The target is competence protein CoiA from Brevibacillus laterosporus, possibly just one domain of it.

Target sequence: MFKAKVLNDNTIINLKSKYWSDKRESLKKMNRNQGFVCQSCLKKVVLAWAANPKTAPHFRHNPKNIDCDQNDESTKHAKGKELIYQYFVKKYKNIAEEIDIEHHIPQTGQIADVYIKFKNGQEWAIEYQRSNMSLDTLIRRRELYAKANIRDI

Starting binder sequence: MSLDLELVKLLEEVAKLVKELQGGKELEVLSYEYDEENGIFELQAYFDPDSPDGSRVIIRIKESPIPHIKIFIEN

Predicted starting complex, target first:
Amino acid sequence: MFKAKVLNDNTIINLKSKYWSDKRESLKKMNRNQGFVCQSCLKKVVLAWAANPKTAPHFRHNPKNIDCDQNDESTKHAKGKELIYQYFVKKYKNIAEEIDIEHHIPQTGQIADVYIKFKNGQEWAIEYQRSNMSLDTLIRRRELYAKANIRDI
Amino acid sequence: MSLDLELVKLLEEVAKLVKELQGGKELEVLSYEYDEENGIFELQAYFDPDSPDGSRVIIRIKESPIPHIKIFIEN
């Protein structure tokens, strides 16, 4: 996770923001003194930011919260999310009003991996996932439906 | 839906994004389906269909309240 809420505060820390992306020591102090919680489940998360990191700075559940949909984020998932975010920033920054990572969507109550709002008012939410079980289920359902409507294209 | 122009543009951008995430490999579309009642579009594709390690991709778009795009990748 690249975002967390400060414990007992409404402040959201975004590790990808221009302001926080170079504030390692300040955030380590906040992690020790105030603490952080998950935006979704509100359980404790900790800052992972080594002095010479092999991975991007991030928050993780400590302890794990198996009931949280933000639990179990793999390094590959985190890298993919970051690449999607950077792709939209690079391509759309001049026509976007907002491009955000781990964005809360009030209309659905979900957190999108990447969100973009264009200056013309259009909004996209992108979710990136690597899963074996979901793909097999979706493939079986689509075989049942695909025969009905392929011609309408 | 009659492949709305905005949906087509969105699908083209998602395809470019997925290609970049997979090192520039081309997508081969296997099938798609549109559930017009629920506003759900779903596309199944492969990366590198000539490789035994080809990845499966499912792209699901729920149109409402805002376009929400789920990208599932299996190796």
């Amino acid at each position: 996770m690249f975002k967390a809420k400060v414990l007992n505060d409404n402040t959201i820390i975004n590790l990808k923001s221009k302001y926080w992306s170079d504030k390692r020591e300040s955030l380590k102090k906040m992690n020790r003194n105030q603490g952080f919680v998950c935006q979704s489940c509100l359980k404790k998360v900790v800052l992972a930011w080594a002095a010479n990191p092999k991975t991007a700075p991030h928050f993780r559940h400590n302890p794990k919260n198996i009931d949280c949909d933000q639990n179990d984020e793999s390094t590959k998932h985190a890298k993919g999310k970051e690449l999607i975010y950077q792709y939209f920033v690079k391509k759309y920054k001049n026509i976007a009003e907002e491009i955000d990572i781990e964005h809360h969507i009030p209309q659905t109550g979900q957190i999108a991996d990447v969100y973009i709002k264009f200056k013309n008012g259009q909004e996209w939410a992108i979710e990136y996932q690597r899963s074996n079980m979901s793909l097999d289920t979706l493939i079986r359902r689509r075989e049942l439906y695909a025969k009905a409507n392929i011609r309408d294209i | 839906m009659s492949l709305d122009l905005e949906l087509v543009k969105l699908l083209e951008e998602v395809a470019k994004l997925v290609k970049e995430l997979q090192g520039g490999k081309e997508l081969e579309v296997l099938s798609y389906e549109y559930d017009e009642e629920n506003g759900i579009f779903e596309l199944q594709a492969y990366f590198d269909p000539d490789s035994p390690d080809g990845s499966r991709v499912i792209i699901r778009i729920k149109e409402s309240p805002i376009p929400h795009i789920k990208i599932f990748i299996e190796n």

All structures and binding changes described here are computed predictions, not laboratory measurements.

The first trial puts arginine in place of Leu10, which sits in the binder's helix against the target's Trp124. Which way does predicted binding move?

Sharply downward, and Leu10 stays. The variant cannot be placed reliably on the target, probably because a charged side chain suits this aromatic contact less well than greasy leucine.

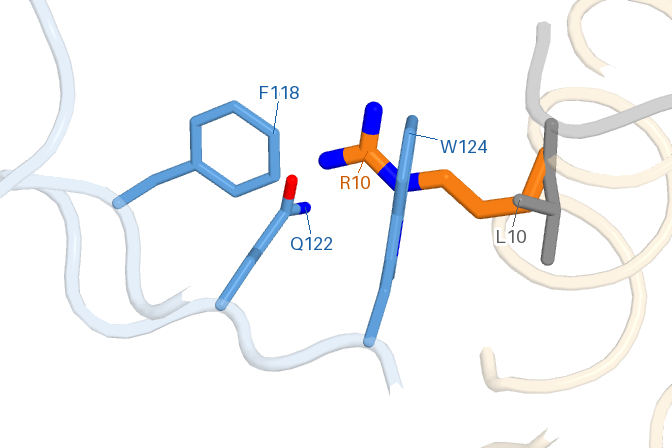
Arginine in place of Leu10 near the target's Phe118, Gln122 and Trp124, with the old side chain gray, the new one orange and target residues blue. In every panel, a dashed line is a polar contact in that particular model; only those that persist from model to model count as bonds in the text.

Next come alanine in place of Glu13, valine in place of Leu17 and isoleucine in place of Glu33. On the target, Glu13 forms a salt bridge with Lys91 and hydrogen bonds with Tyr87 and Tyr92, Leu17 rests on Ile84 and Tyr87, and Glu33 grazes Arg142. Would this variant be preferred?

No, the starting design is predicted to bind better. The variant's position is uncertain. Shortening two side chains that face the target's helix may cost both polar bonds and packing.

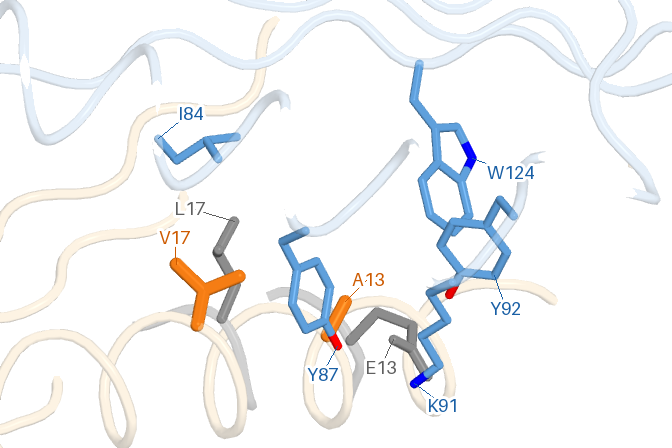
Alanine at binder position 13 and valine at 17, near the target's Ile84, Tyr87, Lys91 and Tyr92.

Another trial puts leucine in place of both Glu6 and Gln44, arginine in place of Ile66 and asparagine in place of Ile71. Glu6 hydrogen-bonds to the target's Gln122, Gln44 touches its Ile139, and Ile66 lies against its Ile105, Tyr115 and Glu123. Ile71 pairs backbones with the target's Glu127 and Gln129. Would you keep this variant or drop it?

Drop it; predicted binding suffers badly, and no dependable complex emerges. Making two hydrophobic positions polar is a plausible cause, though no single mutation can be blamed.

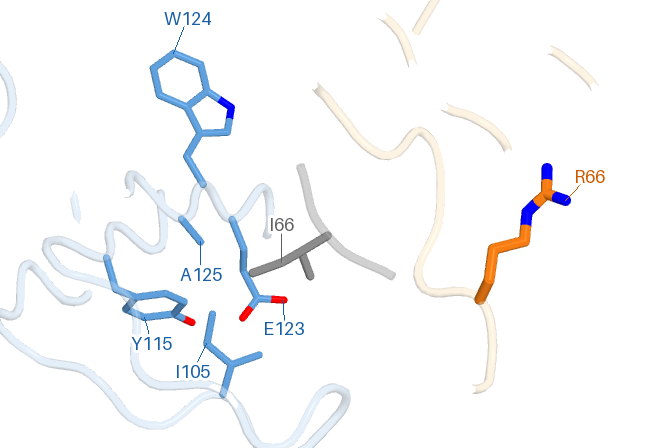
Arginine in place of Ile66, near the target's Ile105, Tyr115 and Glu123.

Phe72, in the binder's last strand, contacts the target's Gln129 and Leu138. How is binding affected by isoleucine in its place?

Positively, by prediction, and this becomes the best design so far. Ile72 keeps only Gln129, but the binder shifts, its Asn75 pairing with the backbone of the target's Met133 and its Tyr46 and Gly54 reaching the target's Arg141. A smaller, strand-favoring side chain may let the pairing extend.

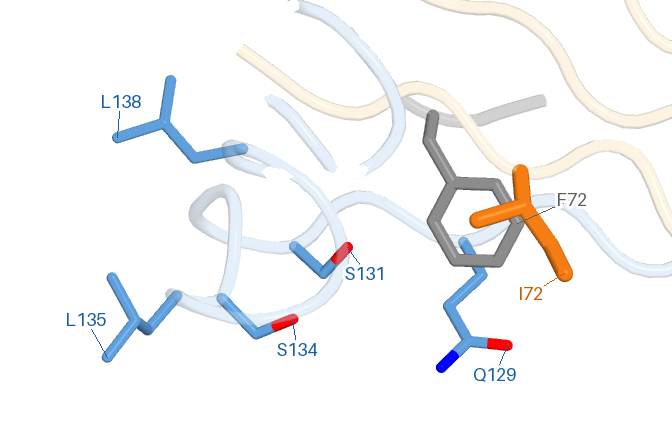
Isoleucine in place of Phe72, near the target's Gln129, Ser131 and Leu138.

Now take isoleucine in place of Leu21, asparagine in place of Gly54, valine in place of Ile73 and arginine in place of Glu74. On the target, Leu21 meets Gly80, Leu83, Ile84 and Tyr128, Gly54 bonds to Arg141, Ile73 pairs with the strand beside Tyr128, and Glu74 touches Thr137. Does binding improve?

No, it is predicted to become much worse, so the set is discarded. With no trustworthy arrangement to inspect, the cause is unclear.

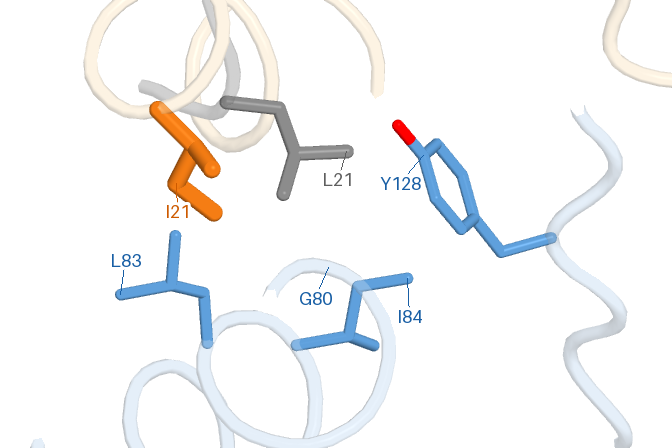
Isoleucine in place of Leu21, near the target's Gly80, Leu83, Ile84 and Tyr128.

Neither Leu11 in the binder's helix nor Lys62 in its third strand steadily touches the target. In which direction, if any, does alanine in place of both move binding?

Downward in the prediction, so neither is kept. The alanines make no lasting contact either, but Glu13 loses its hydrogen bond to the target's Tyr92. Leu11 may help support the binder's helix.

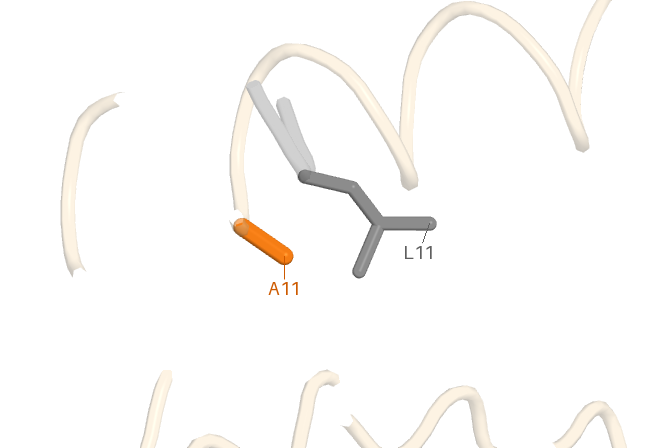
Alanine in place of Leu11, with no target residue close enough to draw.

The binder's loop residue Ile66 now rests on the target's Ile105 and Glu123. Would methionine in its place be preferred?

No, the best design so far has better predicted binding. Met66 leaves the target's Ile105 while reaching its Tyr115, Trp124 and Ala125. These contacts do not explain the decline.

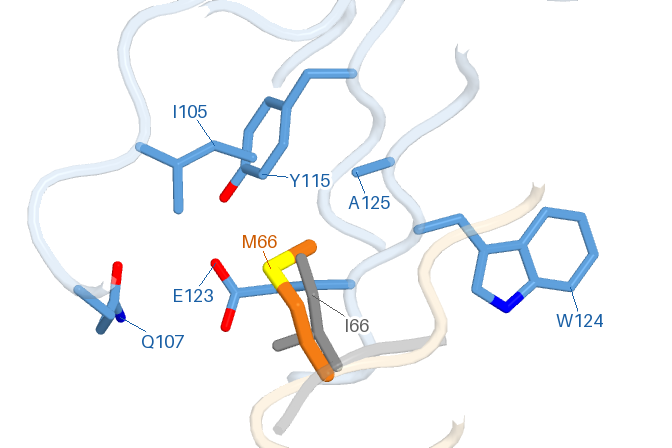
Methionine in place of Ile66, near the target's Ile105, Tyr115, Glu123 and Trp124.

Consider phenylalanine in place of Glu13, which pairs with the target's Lys91 and hydrogen-bonds to its Tyr92. Keep it or drop it?

Drop it; modelled binding weakens. The binder shifts, Phe13 settles on the target's Leu83, Ile84 and Tyr87, and Leu10 loses the target's Trp124. The ring's packing apparently cannot make up for the glutamate's polar bonds.

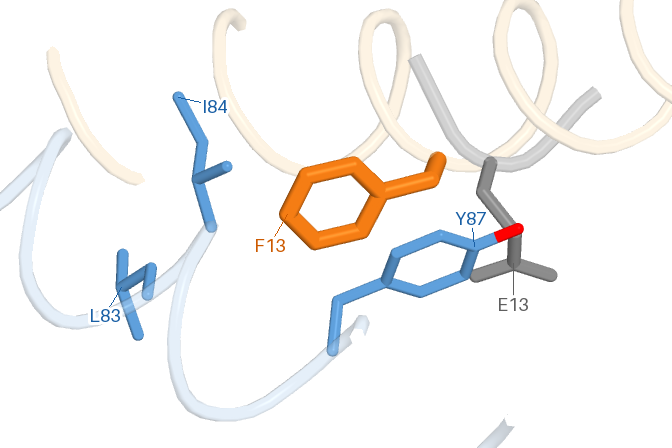
Phenylalanine in place of Glu13, near the target's Leu83, Ile84 and Tyr87.

Pro67 begins the binder's last strand, touching the target's Trp124 and bonding to the backbone of its Ala125. How is binding affected by valine in its place?

It isn't, really, according to the prediction, and proline stays. Valine has the backbone NH that proline lacks and adds a hydrogen bond to the target's Glu123, evidently too little to matter alone.

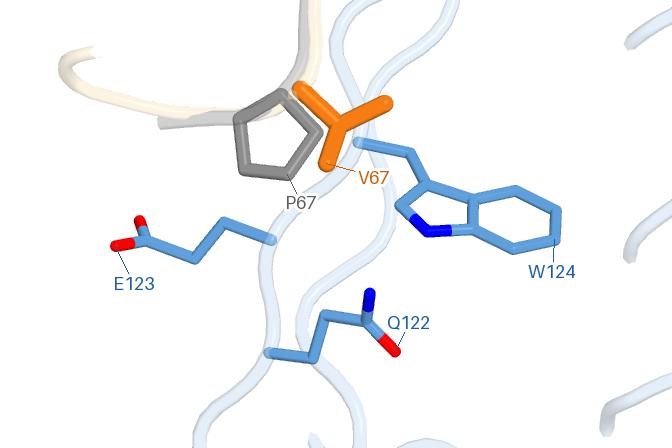
Valine in place of Pro67, near the target's Gln122, Glu123 and Trp124.

The following trial puts tryptophan in place of Pro49, glycine in place of Pro67, and tyrosine in place of both Lys70 and Ile71. Pro49 brushes the target's Tyr145, Pro67 and Ile71 pair with the target's strand, and Lys70 just reaches its Glu127 and Gln129. Does this improve binding?

No, predicted binding falls steeply and the set is rejected. The model finds no convincing fit; a flexible glycine and bulky rings may disturb the strand pairing.

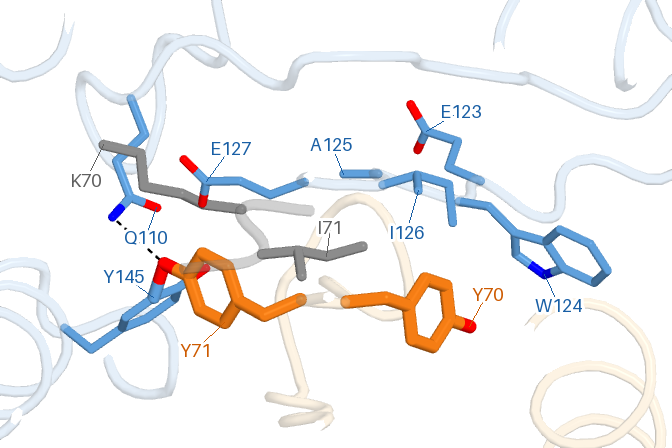
Tyrosines at binder positions 70 and 71, near the target's Ala125, Ile126 and Glu127.

Try glutamate in place of Gln22, aspartate in place of Gly39, methionine in place of Ile66 and valine in place of Pro67. The first two lack steady target contacts, while Ile66 touches the target's Ile105 and Glu123, and Pro67 its Trp124 and Ala125. Which way does binding go?

Upward, as computed, and all four are carried forward. Glu22, on the binder's helix, forms salt bridges with the target's Lys76 and Arg130. Met66 reaches the target's Tyr115, Val67 adds its backbone bond, and Asp39 stays clear. Since neither Met66 nor Val67 helped alone, the salt bridges are an attractive explanation, but they were not tested separately.

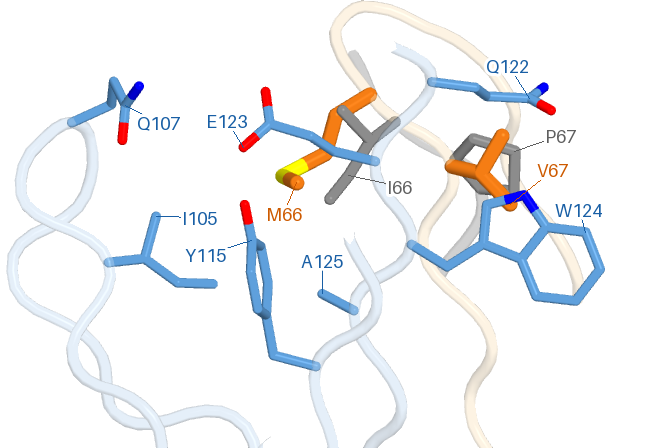
Methionine at binder position 66 and valine at 67, near the target's Tyr115, Glu123, Trp124 and Ala125.

Leu21 now lies against the target's Lys79, Gly80 and Leu83, while Ser64 makes no regular contact. Would isoleucine in place of Leu21, with arginine in place of Ser64, be preferred?

Yes, it is expected to bind better and becomes the best design so far. Ile21 keeps the target's Gly80 and Leu83, and Arg64 finds no steady partner. The binder shifts, bringing Ile71 onto the target's Ile126 and Ile73 onto its Tyr128. Closer strand packing may be the benefit, whichever mutation causes it.

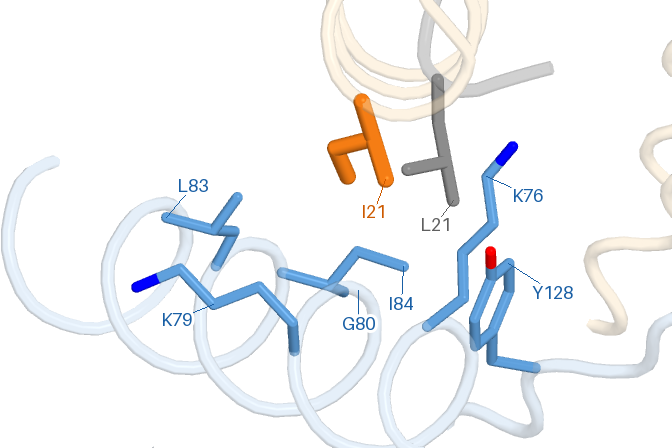
Isoleucine in place of Leu21, near the target's Lys79, Gly80 and Leu83.

Arg56, in the binder's third strand, has no consistent target contact. Would you keep or drop alanine in its place?

Drop it; predicted binding is far weaker. Ala56 has no steady contact either, and Ile71 loses the target's Ile126. That hardly explains so large a fall; the arginine may support the binder's own structure.

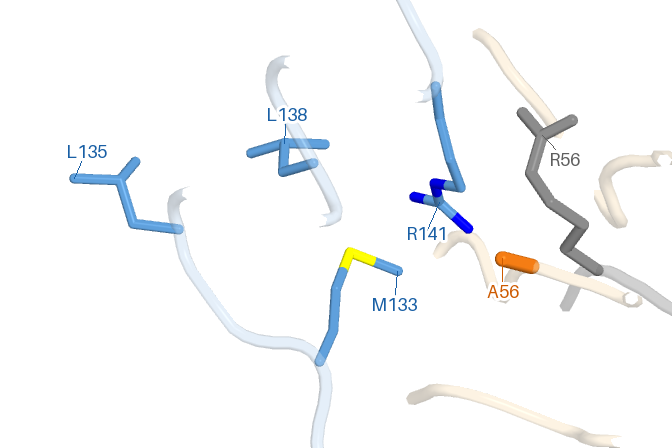
Alanine in place of Arg56, near the target's Met133, Leu135, Leu138 and Arg141.

Ile21 sits on the target's Gly80 and Leu83, and Ile71 on its Ile84, Ile126 and Tyr128. How is binding affected by tyrosine in place of Ile21 and leucine in place of Ile71?

Very negatively, in the model, so both isoleucines stay. The binder shifts, Tyr21 trades the target's Gly80 for its Lys79, and Leu71 keeps its backbone bonds but loses the target's Ile84 and Ile126. Either new shape may fit poorly between the target's helix and strand.

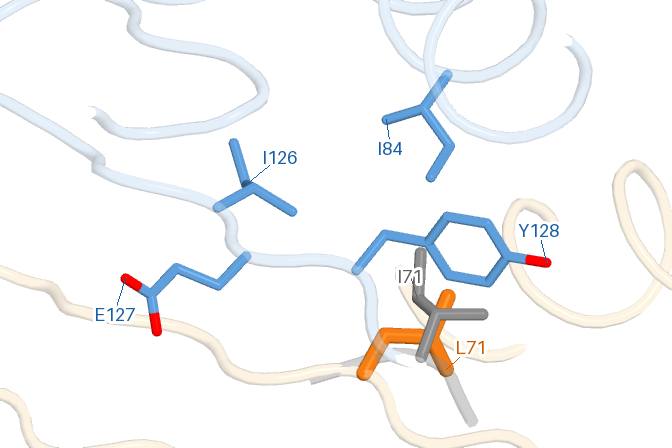
Leucine in place of Ile71, near the target's Ile84, Ile126 and Tyr128.

Now put asparagine in place of Asp50, alanine in place of Lys62, lysine in place of Met66 and valine in place of Ile73. Asp50 has no steady partner. On the target, Lys62 touches Ile153, Met66 touches Glu123 and Trp124, and Ile73 rests on Tyr128 and Arg130 while pairing with Gln129 and Ser131. Does binding improve?

No, the prediction is roughly neutral, and nothing is carried forward. Lys66 forms a salt bridge with the target's Glu123, while Val73 retains only the backbone bond to the target's Gln129. Gains and losses may cancel.

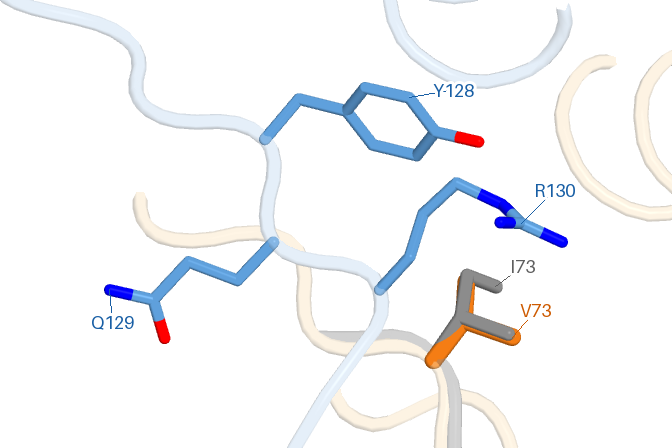
Valine in place of Ile73, near the target's Tyr128, Gln129 and Arg130.

Ser31, in the binder's first strand, does not steadily meet the target. In which direction, if any, does alanine in its place move binding?

No real change is predicted, and serine stays. The binder shifts somewhat, but Ala31 also remains out of steady contact, which probably explains the indifference.

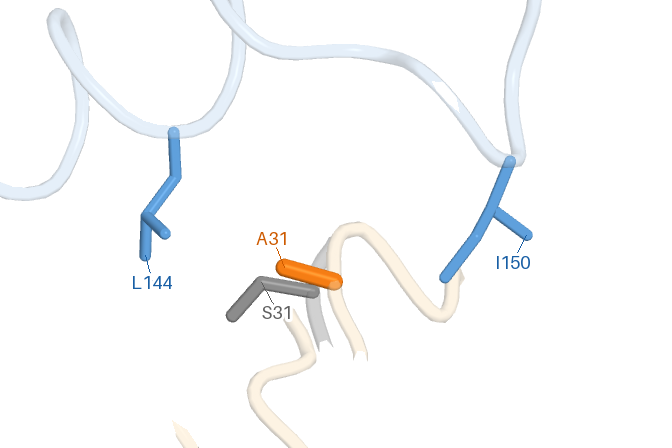
Alanine in place of Ser31, with the target's Leu144 and Ile150.

Take alanine in place of Lys62, glycine in place of Pro65 and valine in place of Ile73. Lys62 touches the target's Ile153, Pro65 has no stable contact, and Ile73 pairs with the target's strand, resting on its Tyr128 and Arg130. Would this be preferred to the best design so far?

Yes, predicted binding is better, and all three are kept. Ala62 and Gly65 have no steady contacts, Val73 keeps both backbone bonds, and Met66 gains the target's Ile105 and Ala125. Glycine may free the loop to seat Met66, although no trial isolates it.

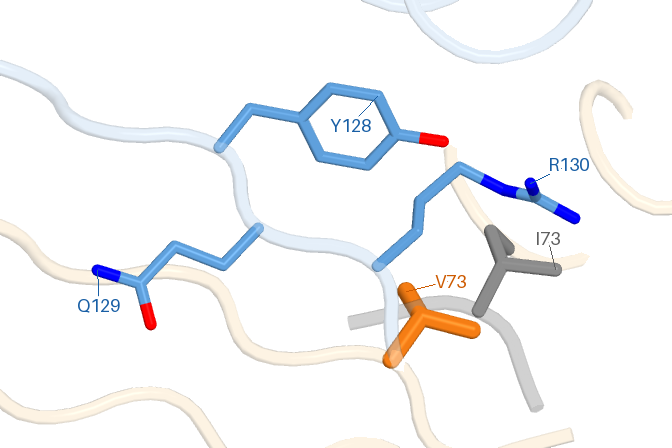
Valine in place of Ile73, beside the target's Tyr128, Gln129 and Arg130.

This is the best design overall, with a confidently modelled interface and far better predicted binding than the start.

Final binder sequence: MSLDLELVKLLEEVAKLVKEIEGGKELEVLSYEYDEENDIFELQAYFDPDSPDGSRVIIRIAERGMVHIKIIVEN

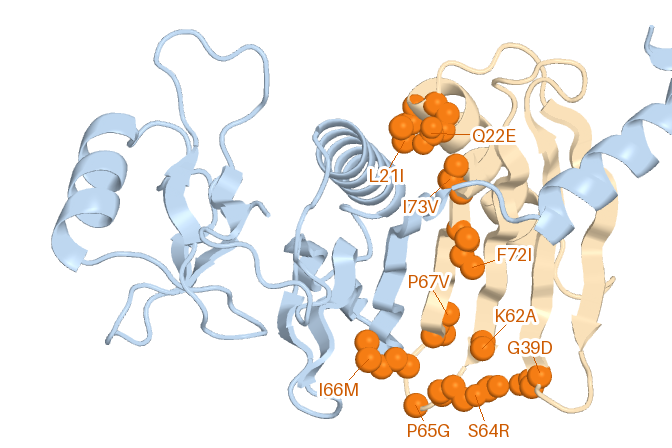
The final complex, with the target pale blue, the binder pale orange and side chains that differ from the start as orange spheres.

The predictions favor a binder that lays a strand along the target's Glu123 to Met133 and a helix against the target's helix. In the binder's strand, Val67, Ile69, Ile71, Val73 and Asn75 make the backbone bonds. Branched hydrophobic side chains suit this stretch, with Ile71 on the target's Ile84 and Tyr128, and isoleucine preferred to phenylalanine at 72. The binder's helix needs aliphatic side chains at 10, 17 and 21 to cover the target's Trp124, Tyr87, Ile84 and Leu83. It also does well with Glu13 facing the target's Lys91, and probably with Glu22 facing its Lys76 and Arg130.

The predictions argue against arginine at binder position 10, phenylalanine at 13, and trimming Arg56 despite its lack of steady contact. Every variant replacing Ile71 also fared much worse, though always with other mutations present. Met66 and Val67 appear in improved designs only alongside other changes, so extra contacts alone are a poor guide.